Client: The target is Rap1a immunity protein domain-containing protein, from Rhodobacterales: MIRFLRISLLCGLLGYATAPFAQQISGNELLETCTSDNQVLAGFCVGYIIGYSEGAPWGVALAADNMPAETGTPDVNTLVGKVTGSCVPADASNDQLRDVVIKYMQENPASRHESARALIWRAYAAAFPCG

The starting nanobody is: EVQLVESGGGVVQPGGSLRLSCAASGFSLSGLPTYWYRQAAGIERELIARIAYNDYTAYVDSVKGRFTISRDNSENTMYLQMNSLRAEDTGLYYCAKIVTEGLYQFIEIWGQGTLVTVSS

In silico complex, binder last:
């Protein structure tokens, strides 16, 4: 009595993209996560975009804080706008920011091979100019 | 819910010393930096001292060497030690803290100020 156990090997290739060094995420890779039906990848998309959005102005503020006082009295919001080229509204929602980034990447296929952070930066500069 | 309260102001003679306190509630002083400003009558507030999250301190030239900013995280209080006071140090002294608003904006939380008068 031989049981034919056909174990269907579900090749669920959770692709471990392993590289010898830390790598930047490309616009193509980010857009793939943003348009995925997979909730884990969709969460990564939002998390990446919001992580950038929190990190960029924070980095500007920290740099200003470690400067001499005679040069370190700029309005931090003015400095963030000048350095990043964008004035993101305080009441912009996470979903709005995600939609702005997705639209930009879809409308600019020629540059999607570039780093995701550069594309987010450009998306915000285009959508939220400082005047 | 977030508040800064200054204390320690008063009347002092030239060459004297004062120590100002800035007590924080509703947030920690160990985050983004905290500032001392002063405002003399009829002019805009001026930054005089800053202490960063990593204890980096910065002073404007007019107070450098005379004033010392410090922070006590166990008391959630910032201090300004003012020595060798001069008549031009007279004014209303404020502490201020930068906090985030949304993702791309910062706001300043201010105390009400404490008056320092340097006169003979």
């Amino acid at each position: 009595m031989i049981r034919f156990l056909r174990i269907s090997l579900l090749c669920g290739l959770l692709g471990y993209a392993t590289a010898p060094f830390a790598q930047q995420i490309s616009g193509n890779e980010l857009l793939e996560t943003c348009t995925s039906d997979n909730q884990v990848l969709a969460g990564f998309c939002v998390g990446y975009i919001i992580g950038y959005s929190e990190g960029a102005p924070w980095g500007v503020a920290l740099a200003a804080d470690n400067m001499p006082a005679e040069t370190g009295t700029p309005d931090v919001n003015t400095l963030v706008g000048k350095v990043t080229g964008s004035c993101v509204p305080a009441d912009a929602s996470n979903d709005q920011l995600r939609d702005v980034v997705i639209k930009y990447m879809q409308e600019n296929p020629a540059s999607r091979h570039e780093s995701a952070r550069a594309l987010i930066w450009r998306a915000y500069a285009a959508a939220f100019p400082c005047g | 819910e977030v508040q800064l309260v200054e204390s320690g102001g008063g009347v002092v003679q030239p060459g004297g010393s004062l120590r100002l306190s800035c007590a924080a509630s509703g947030f920690s002083l160990s985050g983004l930096p905290t500032y001392w400003y002063r405002q003399a009558a009829g002019i805009e507030r001026e930054l005089i001292a800053r202490i960063a999250y990593n204890d980096y301190t910065a002073y404007v030239d007019s107070v450098k060497g005379r004033f010392t900013i410090s922070r006590d995280n166990s008391e959630n209080t910032m201090y300004l030690q003012m020595n060798s006071l001069r008549a031009e140090d007279t004014g209303l002294y404020y502490c201020a803290k930068i906090v985030t608003e949304g993702l791309y904006q910062f706001i300043e939380i201010w105390g009400q100020g404490t008056l320092v008068t340097v006169s003979s």

Consultant: Every structure and outcome here is a computed prediction, with no laboratory measurement behind it.

Client: Numbering each chain sequentially, what about tryptophan in place of Ile98 and alanine in place of Thr100, in the binder's CDR3?

Consultant: The start has no reliably placed complex, so the old contacts are unknown. The pair is expected to help greatly, and this design becomes the parent for further mutations. Trp98 rests on target Asp75 and Val76, perhaps anchoring the loop, while Ala100 grazes target Trp58. Neither earns the credit alone.

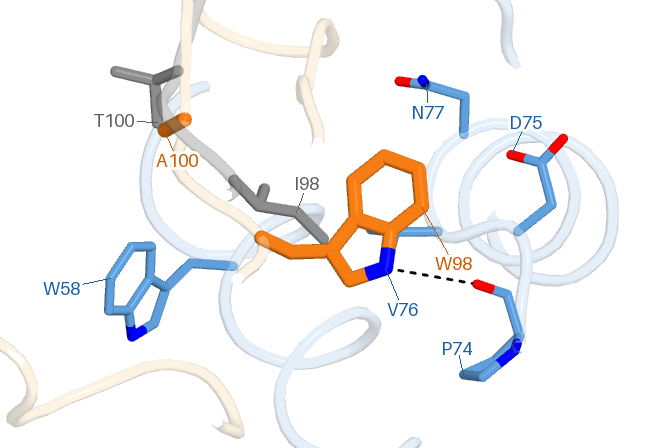
Tryptophan in place of Ile98 and alanine in place of Thr100 near target Trp58, Asp75 and Val76, with old side chains gray, new ones orange and target residues blue. Throughout, dashed lines are the polar contacts of just the one model drawn; only those that persist from model to model count as bonds in the text.

Client: And glycine in place of CDR1's Pro33, which lies against target Asp65, with serine in place of CDR2's Ala58, which brushes target Ala69?

Consultant: They are expected to help a great deal, and both are kept. Gly33's backbone hydrogen-bonds to Asp65, and Ser58 to Ala69's backbone. Binder Arg50 and Tyr53 gain hydrogen bonds too. Plausibly the new donors matter: proline lacks a backbone NH, and alanine a hydroxyl.

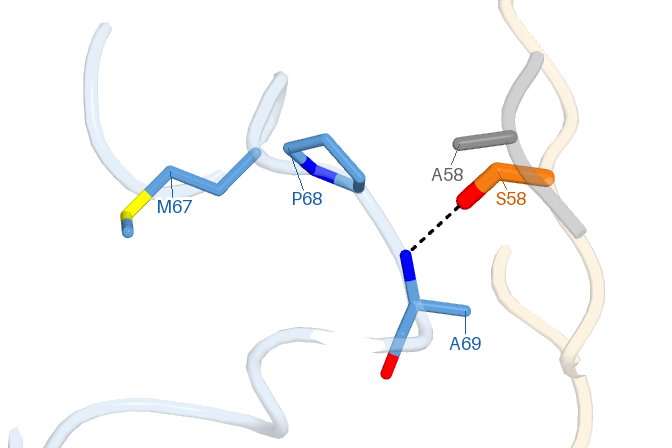
Serine in place of Ala58, beside target Met67, Pro68 and Ala69.

Client: What of alanine in place of CDR2's Asn54 and glycine in place of CDR3's Tyr104? The asparagine skims target Asn66; the tyrosine nestles among target Ser53, Pro57, Val80, Thr84 and Val88.

Consultant: That is expected to hurt, so the parent stays. Ala54 has no lasting partner and Gly104 makes only glancing contact, probably leaving the ring's largely nonpolar site unfilled.

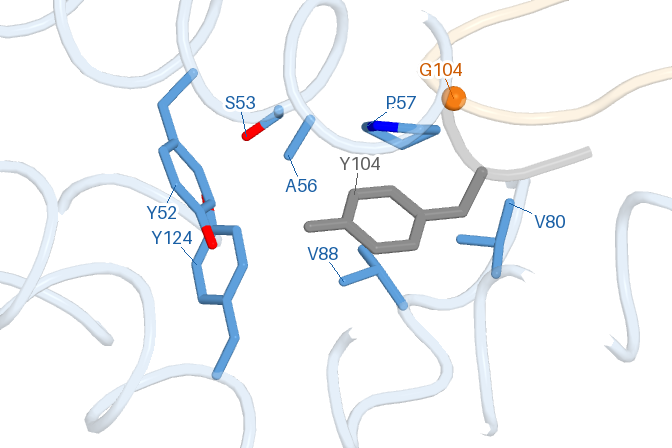
Glycine in place of Tyr104, with target Ser53, Pro57, Val80 and Val88.

Client: Suppose we have asparagine in place of Gly33, partner of target Asp65, and phenylalanine in place of CDR3's Gln105, which touches target Ala90 and hydrogen-bonds to target Val88's backbone?

Consultant: These are expected to hurt badly and are dropped. The binder can no longer be placed reliably, so there are no new contacts to explain why.

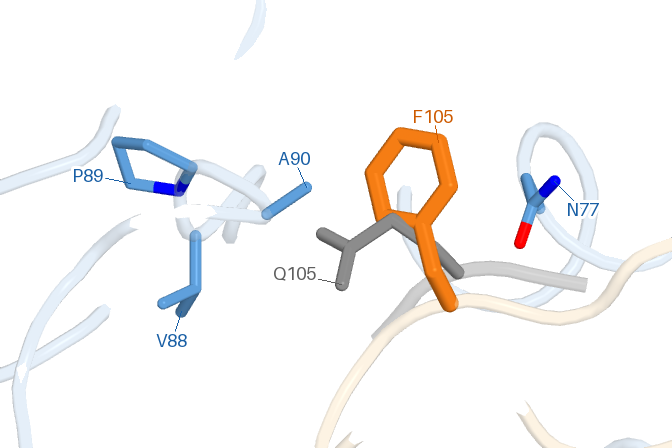
Phenylalanine in place of Gln105, with target Val88, Pro89 and Ala90.

Client: In CDR2, how about leucine in place of Arg50 and lysine in place of Tyr59? The arginine hydrogen-bonds to the target backbone at Ala64, Met67 and Gly72; the tyrosine just reaches target Ala69 and Glu70.

Consultant: Little difference is expected, and the parent stands. Leu50 sits against target Ala69, which Lys59 grazes. Fresh packing by binder Tyr56 and Ser58 may offset the lost bonds.

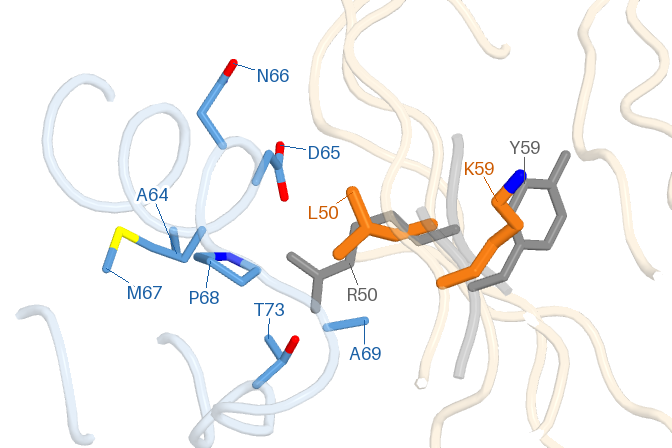
Leucine in place of Arg50 and lysine in place of Tyr59, near target Ala64, Met67 and Ala69.

Client: Consider arginine in place of CDR1's Leu32, which contacts target Trp58, Ala61 and Leu62, with phenylalanine in place of Trp98, on target Asp75 and Val76.

Consultant: The combination is expected to hurt and is set aside. Arg32 forms a salt bridge with target Asp65 but leaves Trp58, while Phe98 lies on target Pro74 and Val76. An added charge pair may not repay lost hydrophobic packing.

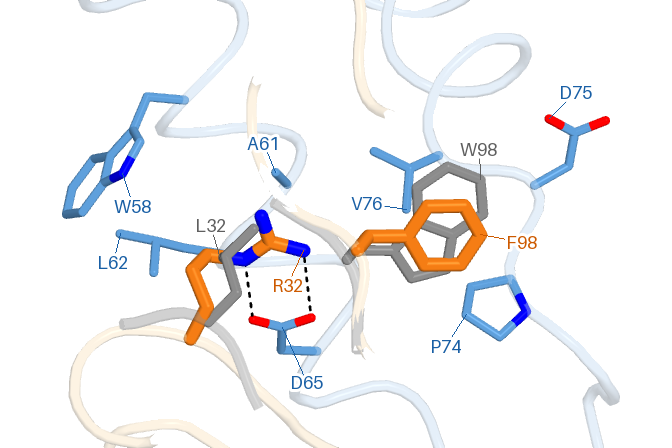
Arginine in place of Leu32 and phenylalanine in place of Trp98, near target Trp58, Asp65 and Val76.

Client: What if phenylalanine in place of Trp98 comes instead with aspartate in place of Ile107, a CDR3 residue without a steady partner?

Consultant: This too is expected to hurt, leaving the parent unchanged. Phe98 keeps target Val76 but trades Asp75 for Thr73 and Pro74, and Asp107 finds no partner. The contacts offer no clear cause.

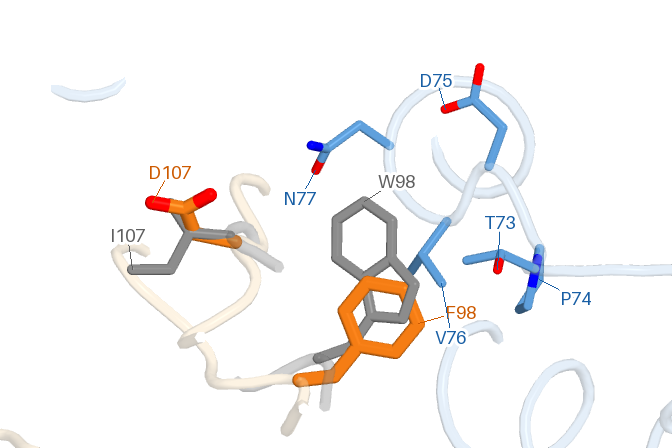
Phenylalanine in place of Trp98 and aspartate in place of Ile107, near target Thr73, Pro74 and Val76.

Client: Take leucine in place of CDR2's Tyr53, leucine in place of Trp98, and arginine in place of CDR3's Leu103. On the target, the tyrosine touches Leu62 and Asp65, the tryptophan Asp75 and Val76, and the old leucine Ser53 and Glu54.

Consultant: Together they are expected to help, giving a new parent. Leu53 meets target Trp58 and Leu62, and Leu98 retains Val76. Arg103 adds packing against target Ile50, a salt bridge to Glu54 and a hydrogen bond to Asn94. A long, positive side chain plausibly suits that acidic spot, though its share is not isolated.

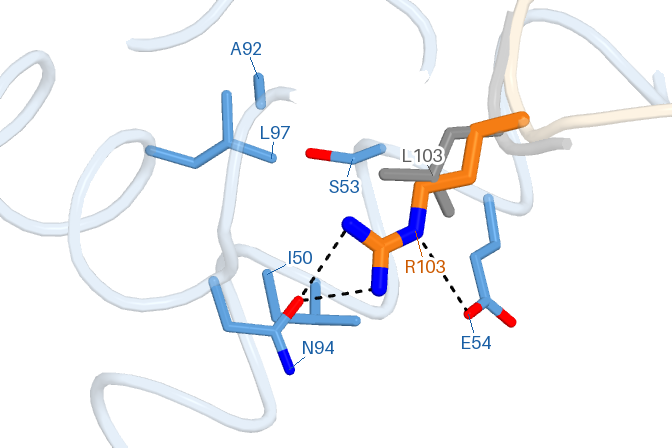
Arginine in place of Leu103, with target Ile50, Glu54 and Asn94.

Client: How about serine in place of CDR2's Ala52, which rests on target Asp65, plus alanine in place of Asn54, now hydrogen-bonded to target Asn66, and glycine in place of Tyr104?

Consultant: They are expected to hurt severely, and none is kept. Ser52 only brushes the target, Ala54 loses the bond, and Gly104 skims target Pro57, Asn77 and Val80. The missing ring is again a likely contributor.

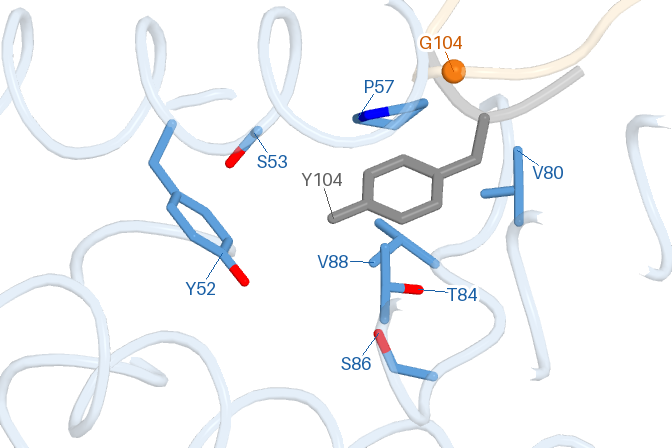
Glycine in place of Tyr104, near target Pro57, Val80 and Thr84.

Client: And tryptophan in place of CDR1's Tyr35, which hydrogen-bonds to target Asp65, with leucine in place of CDR3's Glu108, which grazes target Thr73?

Consultant: The expected effect is roughly neutral, so the parent remains. Trp35 leans on target Pro74, perhaps compensating for the lost bond, while Leu108 stays peripheral.

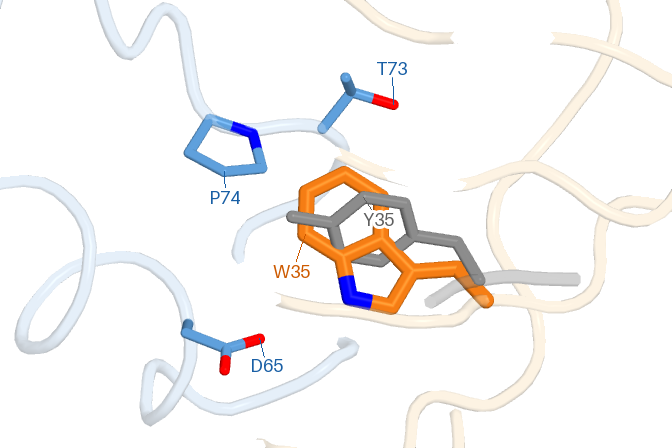
Tryptophan in place of Tyr35, with target Asp65, Thr73 and Pro74.

Client: What about serine in place of Ala52, on target Asp65, and glycine in place of Tyr104, in its nonpolar site, leaving binder Asn54 alone?

Consultant: That is still expected to hurt greatly and is discarded. Ser52 preserves the Asp65 contact, whereas Gly104 hardly reaches the target. This points toward the lost ring, although binder Tyr35 and Asn54 also lose hydrogen bonds.

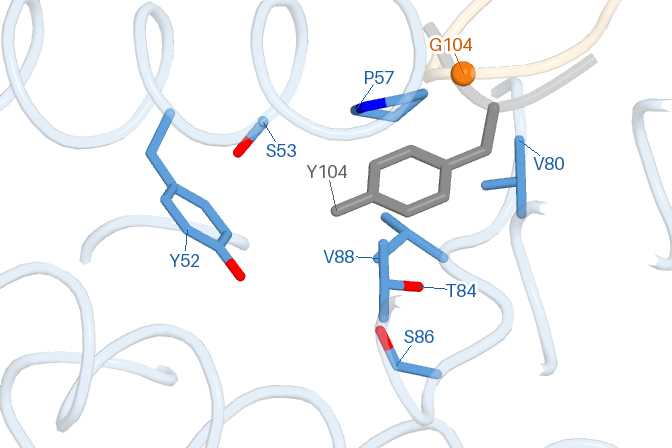
Glycine in place of Tyr104, beside target Ser53, Val80 and Val88.

Client: Then arginine in place of Tyr35, bonded to target Asp65, and tryptophan in place of Tyr104, whose partners include target Val80?

Consultant: These mutations are expected to hurt, so neither carries forward. Arg35 makes a salt bridge with Asp65. Trp104 reaches target Tyr124 but loses Val80, suggesting that the larger ring fits differently. Binder Arg50 also loses contacts, possibly disturbed by another positive charge nearby.

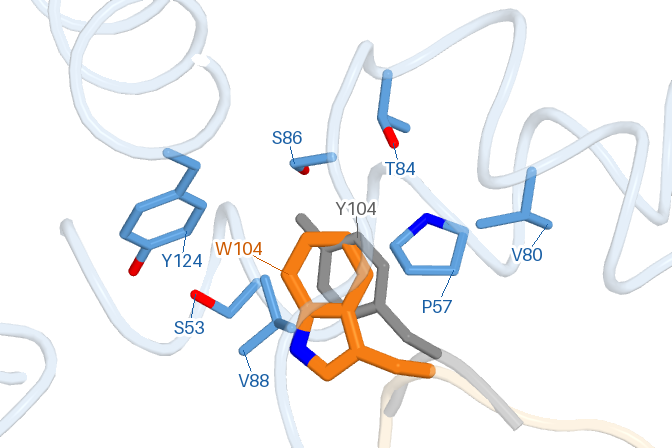
Tryptophan in place of Tyr104, with target Pro57, Val80 and Tyr124.

Client: Consider isoleucine in place of Leu32, tyrosine in place of Arg50 and tyrosine in place of Arg103. The old residues engage the target's Trp58 patch, its backbone around Met67, and its Glu54, respectively.

Consultant: The set is expected to hurt considerably, and the parent holds. Ile32 keeps leucine's partners, but Tyr50 makes only light contact, and Tyr103 still packs without the salt bridge. Losing the arginines' polar interactions may matter, or a rigid ring may fit position 50 less readily than leucine does.

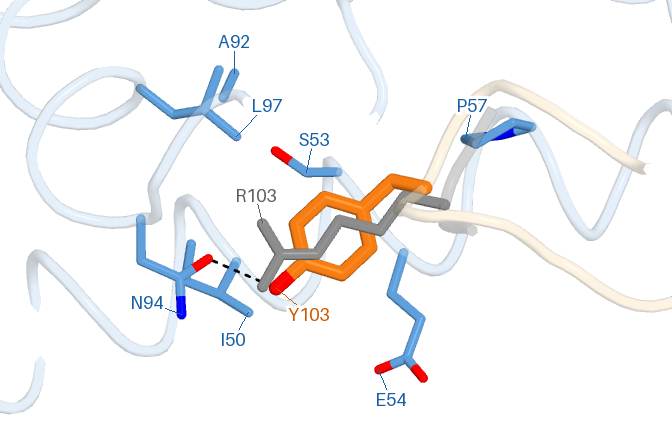
Tyrosine in place of Arg103, near target Glu54, Asn94 and Leu97.

Client: What of phenylalanine in place of Tyr35, partner of target Asp65, and valine in place of CDR3's Phe106, which sits among target Pro57, Trp58, Ala61, Val76 and Val80?

Consultant: The pair is expected to hurt sharply and is dropped. Phe35 has no steady contact. Val106 keeps a backbone hydrogen bond to target Asn77 but packs only against Val76. Since the Trp35 design tolerates losing the Asp65 bond, the underfilled hydrophobic site seems the likelier cause.

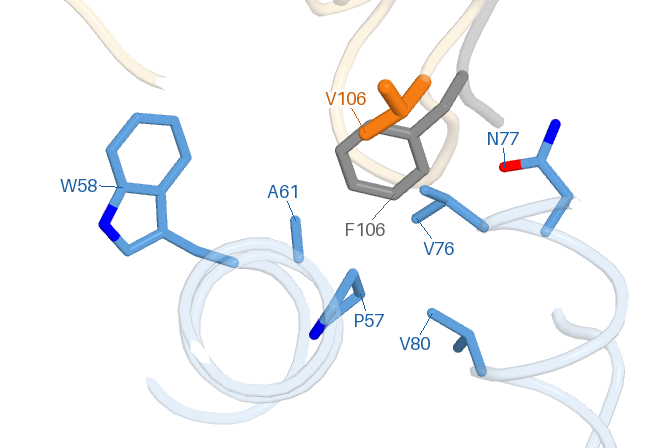
Valine in place of Phe106, with target Pro57, Trp58, Val76 and Val80.

Client: In CDR2, how about threonine in place of Tyr56, which lies on target Asn66, and leucine in place of Ser58, which touches target Pro68 and bonds to target Ala69's backbone?

Consultant: They are expected to hurt a lot, so the parent continues. Thr56 loses contact and Leu58 merely skims the surface. Leucine lacks the hydroxyl and may be too bulky for this close approach.

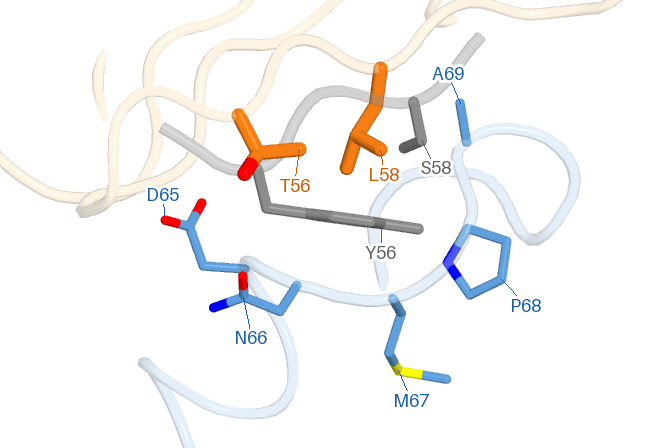
Threonine in place of Tyr56 and leucine in place of Ser58, near target Asn66, Pro68 and Ala69.

Client: And phenylalanine in place of Leu98, on target Val76, with glutamate in place of Tyr104, in the site around target Val80?

Consultant: This is expected to hurt heavily; neither is retained. Phe98 adds target Thr73. Glu104 bonds to target Val88's backbone but abandons Ser53, Val80 and Thr84, and binder Arg103 loses its salt bridge. A carboxylate probably suits this greasy site poorly.

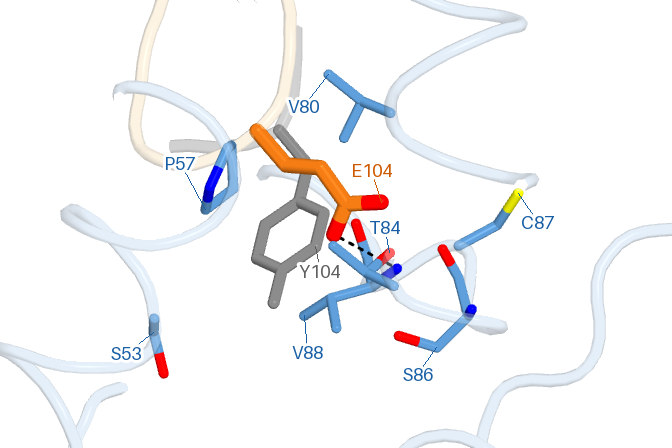
Glutamate in place of Tyr104, with target Pro57, Val80 and Val88.

Client: What about histidine in place of Tyr56, leucine in place of Tyr104 and aspartate in place of Gln105? The old residues hold the target's Asn66, Val80 site and Val88 backbone, respectively.

Consultant: Together they are expected to hurt greatly and are not adopted. His56 and Asp105 make only faint contact, and Leu104 packs against target Val88 alone. Hydrophobicity without tyrosine's shape appears insufficient, though the blame may be shared.

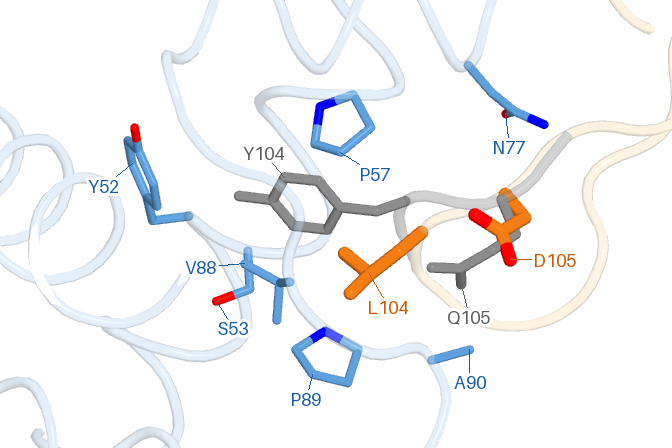
Leucine in place of Tyr104 and aspartate in place of Gln105, near target Pro57, Val88 and Ala90.

Client: Which design comes out best?

Consultant: The one carrying Gly33, Leu53, Ser58, Leu98, Ala100 and Arg103, with a confidently modelled interface and a large predicted gain over the start: EVQLVESGGGVVQPGGSLRLSCAASGFSLSGLGTYWYRQAAGIERELIARIALNDYTSYVDSVKGRFTISRDNSENTMYLQMNSLRAEDTGLYYCAKLVAEGRYQFIEIWGQGTLVTVSS

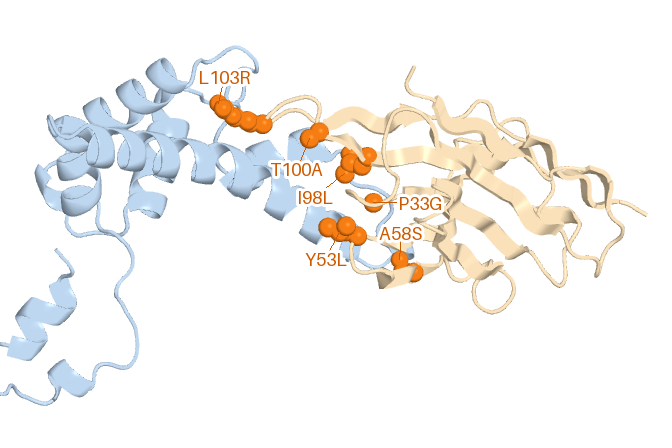
The whole final complex, target pale blue and binder pale orange, with side chains that differ from the start as orange spheres.

Client: So what does this target want from a binder?

Consultant: The predictions favor aromatic rings in CDR3: Tyr104 against target Pro57, Val80 and Val88, and Phe106 against target Trp58, Ala61 and Val76. Alongside them, positive Arg103 pairs with target Glu54, and Gln105 bonds to the target backbone. Binder leucines at 32 and 53 cover target Trp58 and Leu62, and Leu98 covers target Val76. Small residues supply close hydrogen bonds, Gly33 to target Asp65 and Ser58 to target Ala69, while binder Tyr56 lies on target Asn66.

They disfavor designs that replace binder Tyr104, shrink Phe106, enlarge Gly33 or Ser58, or give up Gln105 or Arg103. Binder positions 35 and 50 tolerate some substitutions. Because every design combines mutations, these preferences for individual positions remain inferences.